Substitutions in an antibody Fv modelled against a DUF2922 protein

A lysine in a loop, next to a phenylalanine and near a helix and a strand, marks the site examined here on the DUF2922 domain-containing protein from Bacillaceae. All structures and binding outcomes below are computed predictions, not measurements.

Target sequence: MDKVLELYFITADEKTAKIQIEDPVEPVDEAKVRAAMNEMIASQAFKNSAGPYVSAKEARLVATTKTTYLF

Starting Fv: VH: QVQLQQSGAELMKPGASVKISCKATGYTEKHPISEWVKQRPGHGLEWIGEIELKFSVKHYNEKFKGKATFTADKSSNTAYMQLSSLTSEDSAVYYCARVLISDGIRLFYWGQGTSVTVSS VL: DIKMTQSPSSMYASLGERVTITCKASQDIGNNLNWFQQKPGKSPKTLIYRADKLADGVPSRFSGSGSGQDYSLTISSLEYEDMGIYYCLQDFTDPDTFGSGTKLEIK

Modelled complex:
């Protein structure tokens, strides 16, 4: 089962930006995710067409489950 | 202190692909960033895009999507750019640069450049 | 994309002359403006970052100024080693965009 941690940021131009982390270390700890996102903002390494990432919006742990029914 | 070494000059045939490397030493950032820039005579400098090496976050100039592909080897602090389906318009000097970030300031350190010549 | 309009495209100046090169951004870039010098056959070298900050090892005759959309690079007293091409770059939003360059020649 593949899991992806999606990190959502707000840009300087007040748009949403996403960074995907594949195979995140589990269990995902909310406080550690918040700290990591704040560190990414403080690093100022991240920007896109809507400008630098300036605040954290949300994070999502996305897991895909497939159930196969053979006939 | 920060030193960037790019791979050597390349003479290529149309339709081929080339991979340019850029190794950094003396450069330690939590989020290492490699910039890629194209320079043709008479065309100035063009930003191709960048890669952040920790999370493999890539941003391409729309003009170079499908042309350029970024990869990296984090353990050797080396970034790569592959140019595909080469034409004479791809003949240029390609620069990498590394970004040191301090207090919200992005400071660029440039590699020596890699000349790519595509025969017509 | 943010367009950078750099002026002049080329110029001749005498030794000791004060030289000013300008860049205008198509929108406010929050002082995210860099100046580079490229001498013939060499890679670019950072002169100014954050609009007005002098990079280490760059002579004090170089200075940057401006804010918002309007930025300038000034050489207070031109020396022979200052010949080359000067570029501005905004790195506020993707794609990063360069000015078209200013070729500076000594007469």
């Amino acid at each position: 089962m593949d899991k992806v941690l999606e990190l959502y940021f707000i840009t300087a131009d007040e748009k949403t930006a996403k960074i995907q982390i594949e195979d995140p270390v589990e269990p995902v700890d909310e406080a550690k995710v918040r700290a990591a996102m704040n560190e990414m903002i403080a690093s100022q390494a991240f920007k896109n067409s809507a400008g630098p990432y300036v605040s954290a919006k949300e994070a999502r742990l996305v897991a895909t489950t497939k159930t196969t029914y053979l006939f | 202190q920060v030193q960037l070494q790019q791979s050597g000059a390349e003479l290529m045939k149309p339709g081929a692909s080339v991979k340019i490397s850029c190794k950094a030493t003396g450069y330690t950032e939590k989020h290492p960033i490699s910039e890629w820039v194209k320079q043709r005579p008479g065309h100035g400098l063009e930003w191709i895009g960048e890669i952040e090496l920790k999370f493999s976050v890539k941003h391409y100039n729309e003009k170079f999507k499908g042309k350029a592909t970024f990869t990296a080897d984090k353990s050797s602090n080396t970034a790569y750019m592959q140019l595909s389906s080469l034409t004479s318009e791809d003949s240029a000097v390609y620069y990498c640069a590394r970004v040191l970030i301090s207090d919200g300031i992005r400071l660029f350190y440039w590699g020596q450049g890699t000349s790519v010549t595509v025969s017509s | 994309d943010i367009k950078m309009t750099q002026s002049p495209s080329s110029m001749y100046a005498s030794l000791g002359e004060r030289v000013t090169i300008t860049c205008k951004a198509s929108q406010d870039i929050g002082n995210n403006l860099n100046w580079f010098q490229q001498k013939p056959g060499k890679s670019p070298k950072t002169l100014i970052y954050r609009a007005d900050k002098l990079a280490d090892g760059v002579p004090s005759r170089f200075s940057g100024s401006g804010s918002g959309q309007d930025y300038s690079l000034t050489i207070s007293s031109l020396e022979y080693e200052d010949m080359g091409i000067y570029y501005c770059l905004q790195d506020f939003t993707d794609p990063d965009t360069f000015g078209s360059g200013t070729k500076l020649e000594i007469k």

Numbering is sequential along each chain. Binder residues carry the prefix VH or VL, and unprefixed residues belong to the target.

In the starting design, the first lead, Lys47 forms salt bridges with VL Asp94 and VL Asp96 of CDR-L3. CDR-H1 and CDR-H2 cover a hydrophobic patch made of strand residues Ile19 and Ile21, helix residue Met40, and loop residues Ala45 and Phe46. CDR-H3 meets Gln44 and Ala45.

The first variant, VH Ile105Asn, replaces a CDR-H3 residue that grazes Gln44. No change in binding is predicted. The asparagine finds no lasting contact, suggesting that this side chain contributes little.

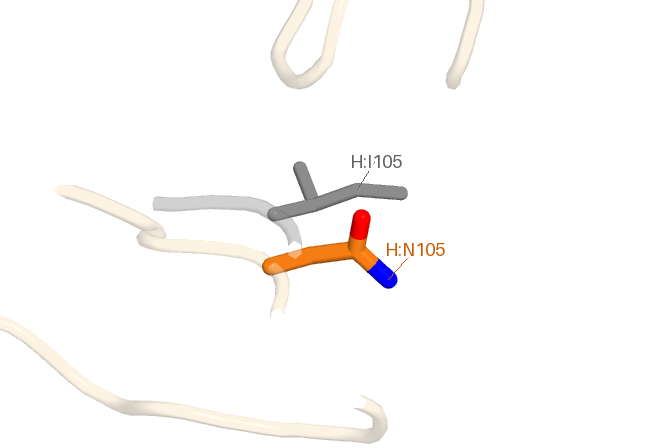
VH Ile105Asn, with the old side chain gray and the new one orange; target residues, blue in close-ups, are here too distant to be drawn. The close-ups each come from a single predicted structure, whose polar contacts are dashed; only those that persist from model to model count as bonds in the text.

VH His59Thr replaces a CDR-H2 histidine that hydrogen-bonds to the Lys47 backbone. Neither the variant nor the current lead is predicted to be the better binder. Threonine makes no persistent contact and VL Thr93 leaves Gly51, so both lost interactions appear dispensable.

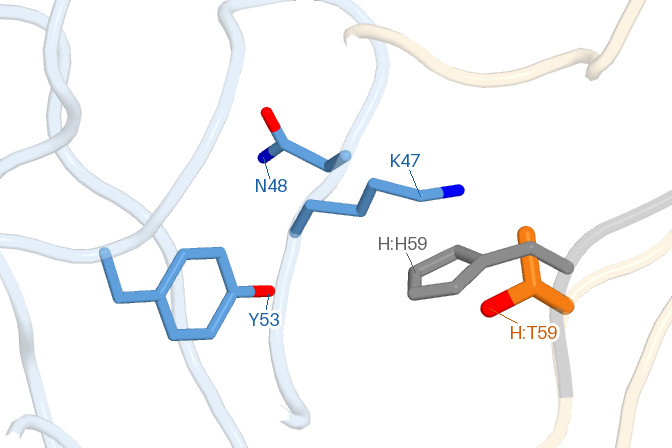
VH His59Thr with target Lys47, Asn48 and Tyr53.

VH Gly104Arg adds a side chain where the CDR-H3 backbone hydrogen-bonds to Gln44. Following this substitution, the modelled complex is less stable. Arginine rests against Gln44 without that bond, and its bulk may disturb a loop shape that glycine permits.

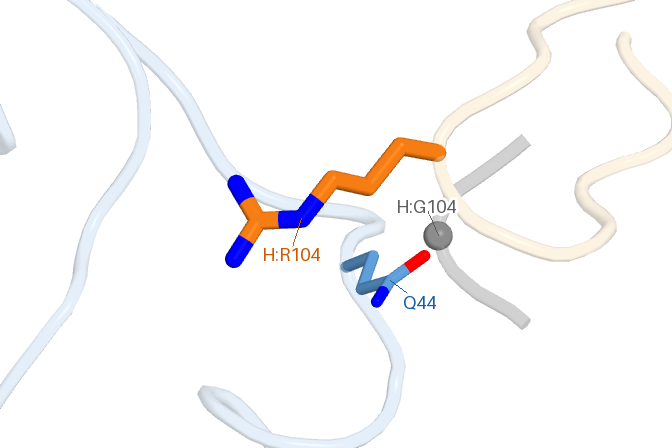
VH Gly104Arg with target Gln44.

VH Glu50Trp/Ile105His with VL Asp91Tyr replaces two acids at the edge of Lys47 and the isoleucine beside Gln44. The predicted outcome is unchanged affinity. VH Trp50 lies against Phe46 and Lys47, VH His105 has no regular partner, and VL Tyr91 only skims Lys47. VH Lys54 gains a salt bridge to Glu39 and VH Arg106 meets Lys47, while VL Thr93 and VL Asp94 lose packing against Gly51 and Lys47, respectively. Gains and losses may cancel.

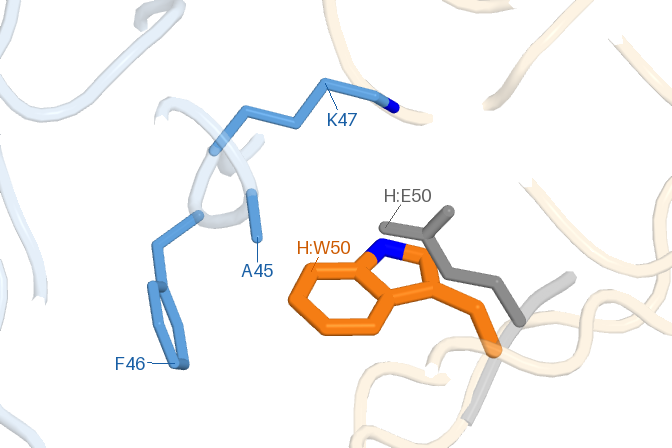
VH Glu50Trp with target Ala45, Phe46 and Lys47.

VH Ile33Val/Phe55Ser/Ile105Val alters the CDR-H1 contact with Ala45, the CDR-H2 ring on Ile21 and Met40, and the marginal contact with Gln44. Predicted binding decreases. The variant cannot be placed reliably on the target. Uncovering the hydrophobic patch is a plausible cause, though no substitution is isolated.

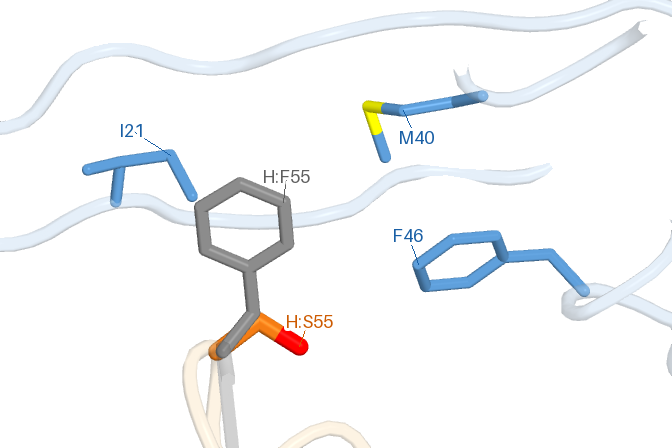
VH Phe55Ser with target Ile21, Met40 and Phe46.

VH Asp103Ile changes another CDR-H3 residue that brushes Gln44. Of the variant and the current lead, neither is expected to bind better. Isoleucine settles on no target residue, consistent with a peripheral position.

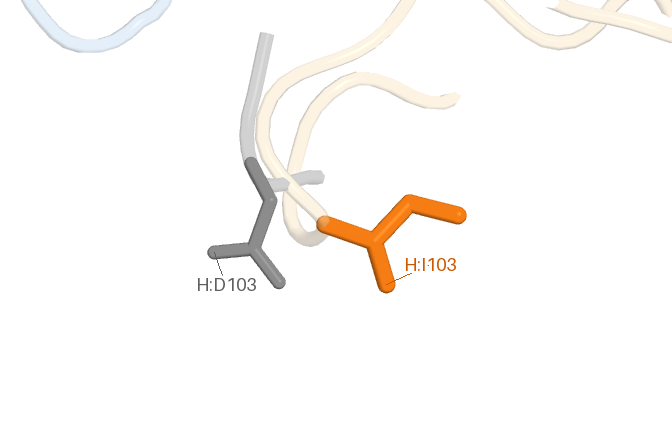
VH Asp103Ile, with the old binder superposed on the new pose and no target residue near enough to draw.

VH Arg106Ile with VL Asp91Glu/Thr93Glu replaces an arginine near the like charge of Lys47, an aspartate grazing that lysine, and a threonine against Ser49 and Gly51. With these substitutions, the complex is predicted to be far less stable. No dependable pose emerges, so contacts cannot explain the loss, but making the surroundings of Lys47 more negative is apparently not sufficient.

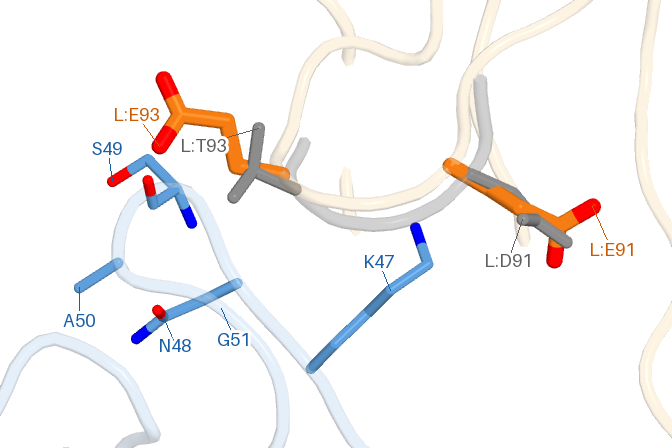
VL Asp91Glu/Thr93Glu superposed on the earlier pose, with the target loop from Lys47 to Gly51.

VH His31Phe/Phe55Gly/Gly104Asn changes the CDR-H1 histidine that hydrogen-bonds to Glu39 and touches Ala45 and Phe46, the ring on Ile21 and Met40, and the glycine bonded to Gln44. The prediction is a loss of affinity. VH Phe31 spreads over Glu39, Met40, Ser43, Ala45 and Phe46, but both hydrogen bonds disappear, VH Gly55 holds nothing, VH Asn104 only grazes Gln44, and VL Thr93 leaves Gly51. Together these losses probably outweigh the added packing.

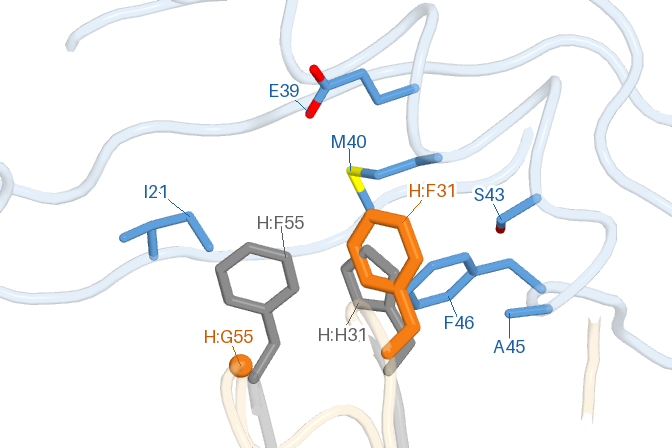
VH His31Phe/Phe55Gly with target Ile21, Glu39, Met40, Ser43, Ala45 and Phe46.

VL Asp94Trp replaces an aspartate that lies against Lys47 and Asn48, with a salt bridge to the former and a backbone-to-backbone hydrogen bond to the latter. Predicted binding increases, and the variant displaces the starting design as the current lead. Tryptophan covers Ile19, Phe46 and Lys47, and the pose shifts. VH His31 trades Phe46 for Ser43, VH Phe55 trades Ile21 for Ala36, VH Lys54 pairs with Glu39, and VH His59 loses its hydrogen bond. Burial of nonpolar surface by the indole likely repays the lost polar bonds.

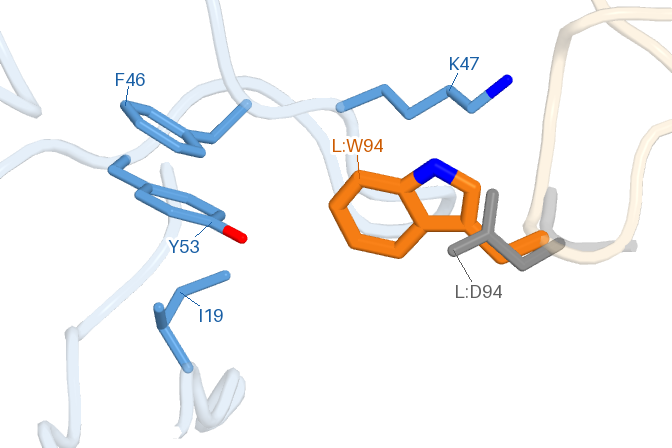
VL Asp94Trp with target Ile19, Phe46, Lys47 and Tyr53, the old binder superposed on the new pose.

VH Ile33Val/Phe55Leu with VL Asp96Ser alters the contact with Ala45, the ring now on Ala36, Glu39 and Met40, and a salt bridge to Lys47. Of the two designs, the current lead is the better predicted binder. VH Val33 keeps Ala45, VH Leu55 touches Ile21 and Met40, and VL Ser96 hydrogen-bonds to Lys47. VH His31 regains Phe46, but VL Trp94 leaves Ile19 and a salt bridge from VH Lys58 to Glu22 breaks. Weaker charge pairing and the missing ring may both contribute.

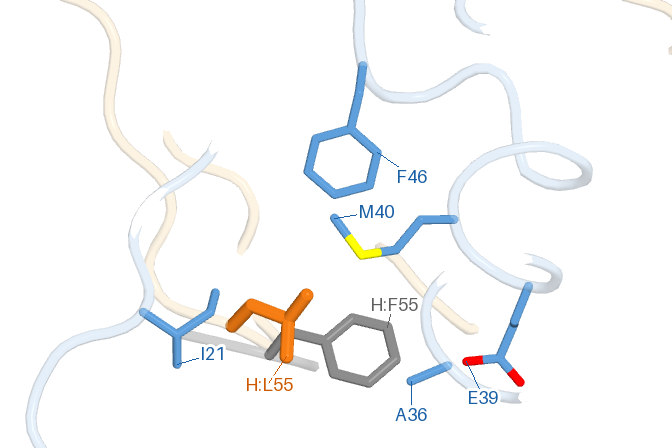
VH Phe55Leu with target Ile21, Ala36, Glu39, Met40 and Phe46.

VH His31Tyr replaces a histidine that, in this pose, touches Ser43 and Glu39 and hydrogen-bonds to the latter. Following the substitution, the computed complex is less stable. Tyrosine retains only Ser43, suggesting that here the larger ring gives up Glu39 without compensation.

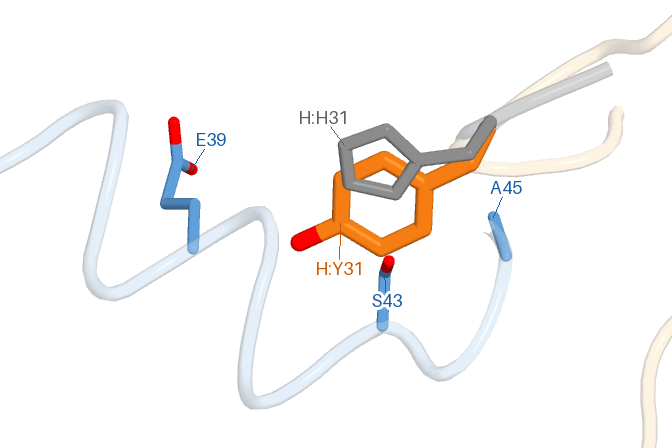
VH His31Tyr with target Glu39, Ser43 and Ala45.

VH Phe55Leu with VL Asp91Asn/Thr93Val changes the ring on the helix, an aspartate whose backbone now bonds to Lys47, and a threonine skimming Lys47 and Ser49. The predicted outcome is lower affinity. VH Leu55 meets Ile21 and Met40, VL Asn91 keeps the backbone bond, and VL Val93 lies against Asn48 and Ser49. VH His31 moves from Ser43 to Ala45 and Phe46, and VH Arg106 bonds to the Gln44 backbone, while VH Lys54 loses Glu39 and VL Phe92 loses Ser49. These mixed changes give no clear explanation, although loss of the ring is again a candidate.

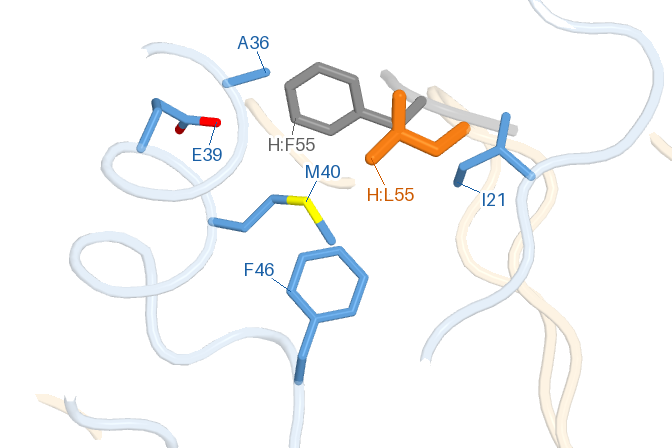
VH Phe55Leu in this variant, with target Ile21, Ala36, Glu39, Met40 and Phe46.

VH His31Tyr/Phe55Tyr with VL Trp94Asp changes the histidine on Glu39 and Ser43, the phenylalanine on Ala36, Glu39 and Met40, and the tryptophan on Ile19, Phe46 and Lys47. Computed binding increases, making this the current lead. The pose shifts again: VH Tyr31 covers Met40, Ser43, Ala45 and Phe46, and VH Tyr55 covers Ile19, Ile21, Met40 and Phe46. The restored VL Asp94 recovers its bonds to Lys47 and Asn48, VH His59 regains the Lys47 backbone, and VL Phe92 meets Pro52. The salt bridges of VH Lys54 and VH Lys58 and the hydrogen bond of VH Gly104 are lost. Since VH His31Tyr alone is unfavorable in the preceding lead, its fit probably depends on the accompanying substitutions and the pose.

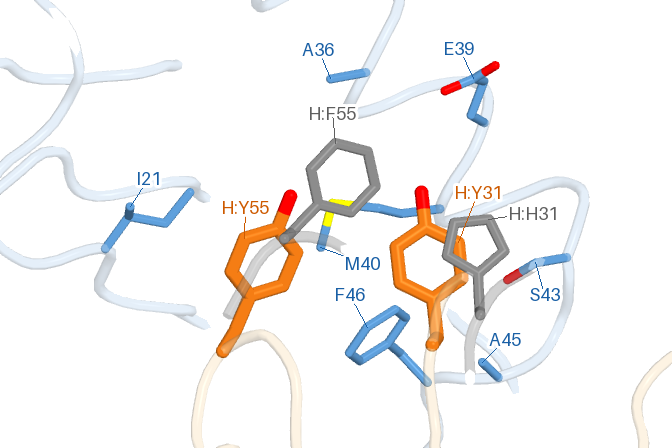
VH His31Tyr/Phe55Tyr with target residues including Ile21, Met40, Ser43, Ala45 and Phe46.

VL Asp91Trp replaces an aspartate at the fringe of Lys47. Neither this variant nor the current lead has the advantage in predicted binding. Although VH His59 gains contact with Asn48, the tryptophan still only grazes Lys47 and presumably buries little target surface.

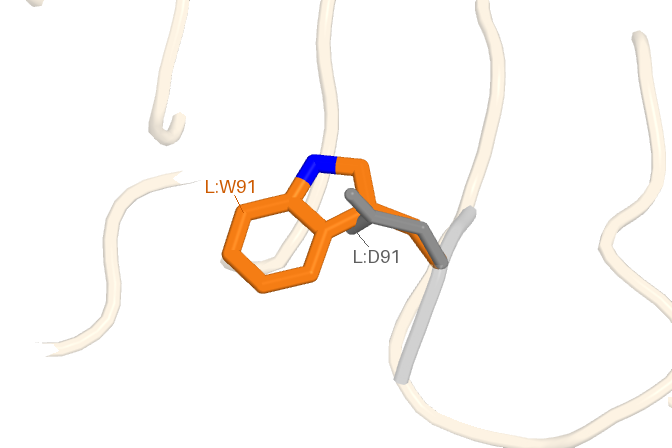
VL Asp91Trp, with no target residue near enough to draw.

VL Asp96Glu lengthens an acid that forms a salt bridge with Lys47. The resulting complex is predicted to be more stable, and the variant becomes the current lead. Glutamate keeps the bridge and also lies along the lysine, while VH Glu50 gains its own bridge to Lys47 and VH His59 touches Asn48. The extra methylene seems to let the acids enclose the lysine more closely.

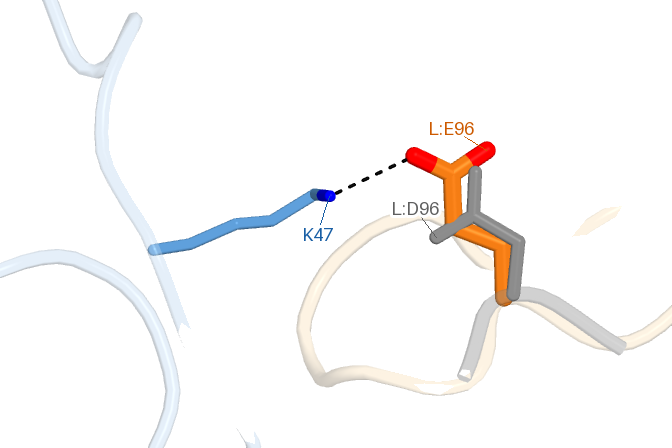
VL Asp96Glu with target Lys47.

VH Tyr31Asn/Ile33Thr/Tyr55Ser places small polar residues at positions that together cover Ile21, Met40, Ser43, Ala45 and Phe46. The prediction is a large loss of affinity. No reliable placement is found, probably because these side chains cannot shield the hydrophobic patch, although their individual shares are unknown.

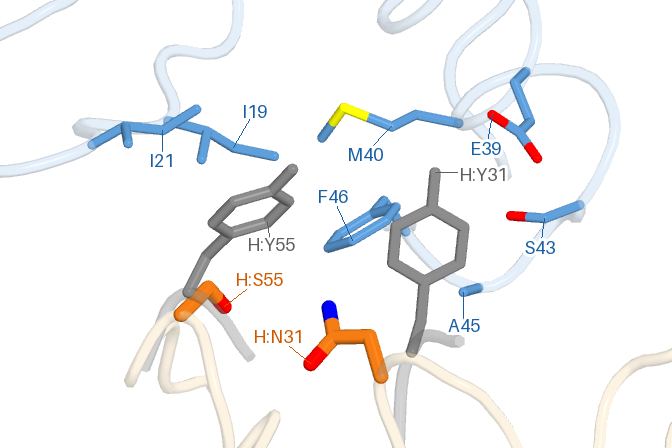
VH Tyr31Asn/Tyr55Ser superposed on the earlier pose, with target residues including Ile19, Ile21, Met40, Ala45 and Phe46.

VH Ile101Leu with VL Thr93Ile/Asp94Thr changes a CDR-H3 isoleucine on Ser43 and Ala45, the threonine on Ser49, and the aspartate bonded to Lys47 and Asn48. Predicted binding increases, and this variant becomes the current lead. VH Leu101 keeps Ala45 and VL Ile93 keeps Ser49. VL Thr94 gives up the salt bridge but rests against Lys47 and Asn48, preserves the backbone bond with Asn48, and adds a hydrogen bond to the Ser49 backbone. VH Arg106 also bonds to the Gln44 backbone. With other acids already serving Lys47, these bonds may be worth more than the lost charge, though no single substitution can be credited.

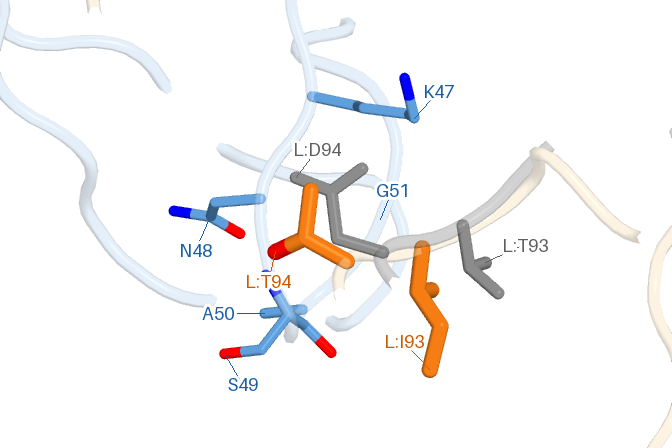
VL Thr93Ile/Asp94Thr with the target loop from Lys47 to Gly51.

This last variant is the best overall, with a confidently modelled interface and far better predicted binding than the starting design. Relative to the start, it carries VH His31Tyr/Phe55Tyr/Ile101Leu and VL Thr93Ile/Asp94Thr/Asp96Glu.

Final Fv: VH: QVQLQQSGAELMKPGASVKISCKATGYTEKYPISEWVKQRPGHGLEWIGEIELKYSVKHYNEKFKGKATFTADKSSNTAYMQLSSLTSEDSAVYYCARVLLSDGIRLFYWGQGTSVTVSS VL: DIKMTQSPSSMYASLGERVTITCKASQDIGNNLNWFQQKPGKSPKTLIYRADKLADGVPSRFSGSGSGQDYSLTISSLEYEDMGIYYCLQDFITPETFGSGTKLEIK

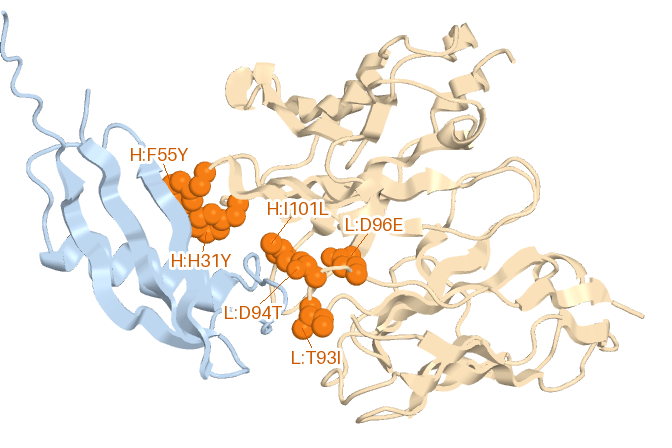
The whole final complex, with the target pale blue, the binder pale orange, and side chains that differ from the start as orange spheres.

The predictions favor aromatic cover for the target's hydrophobic patch. In the final model, VH Tyr55 lies on Ile21 and Met40, and VH Tyr31 spans Met40, Ser43, Ala45 and Phe46. Aliphatic side chains complete the cover, with VH Ile33 and VH Leu101 on Ala45 and VH Val57 on Ile19. At the rim, Glu39 takes a hydrogen bond from VH Tyr31 and a salt bridge from VH Lys30.

Around Lys47, they favor glutamate at VL 96, supported by VH Glu50, together with hydrogen bonds to the target's loop backbone. Threonine at VL 94 suits this arrangement, whereas tryptophan there is favorable in a different pose. VH 103, VH 105 and VL 91 show little promise for gains in predicted affinity. The changes to avoid are a bulky replacement for VH Gly104 and, on the evidence of combined substitutions only, a nonaromatic residue at VH 55, small polar residues over the patch, and VH Arg106Ile together with VL Asp91Glu/Thr93Glu.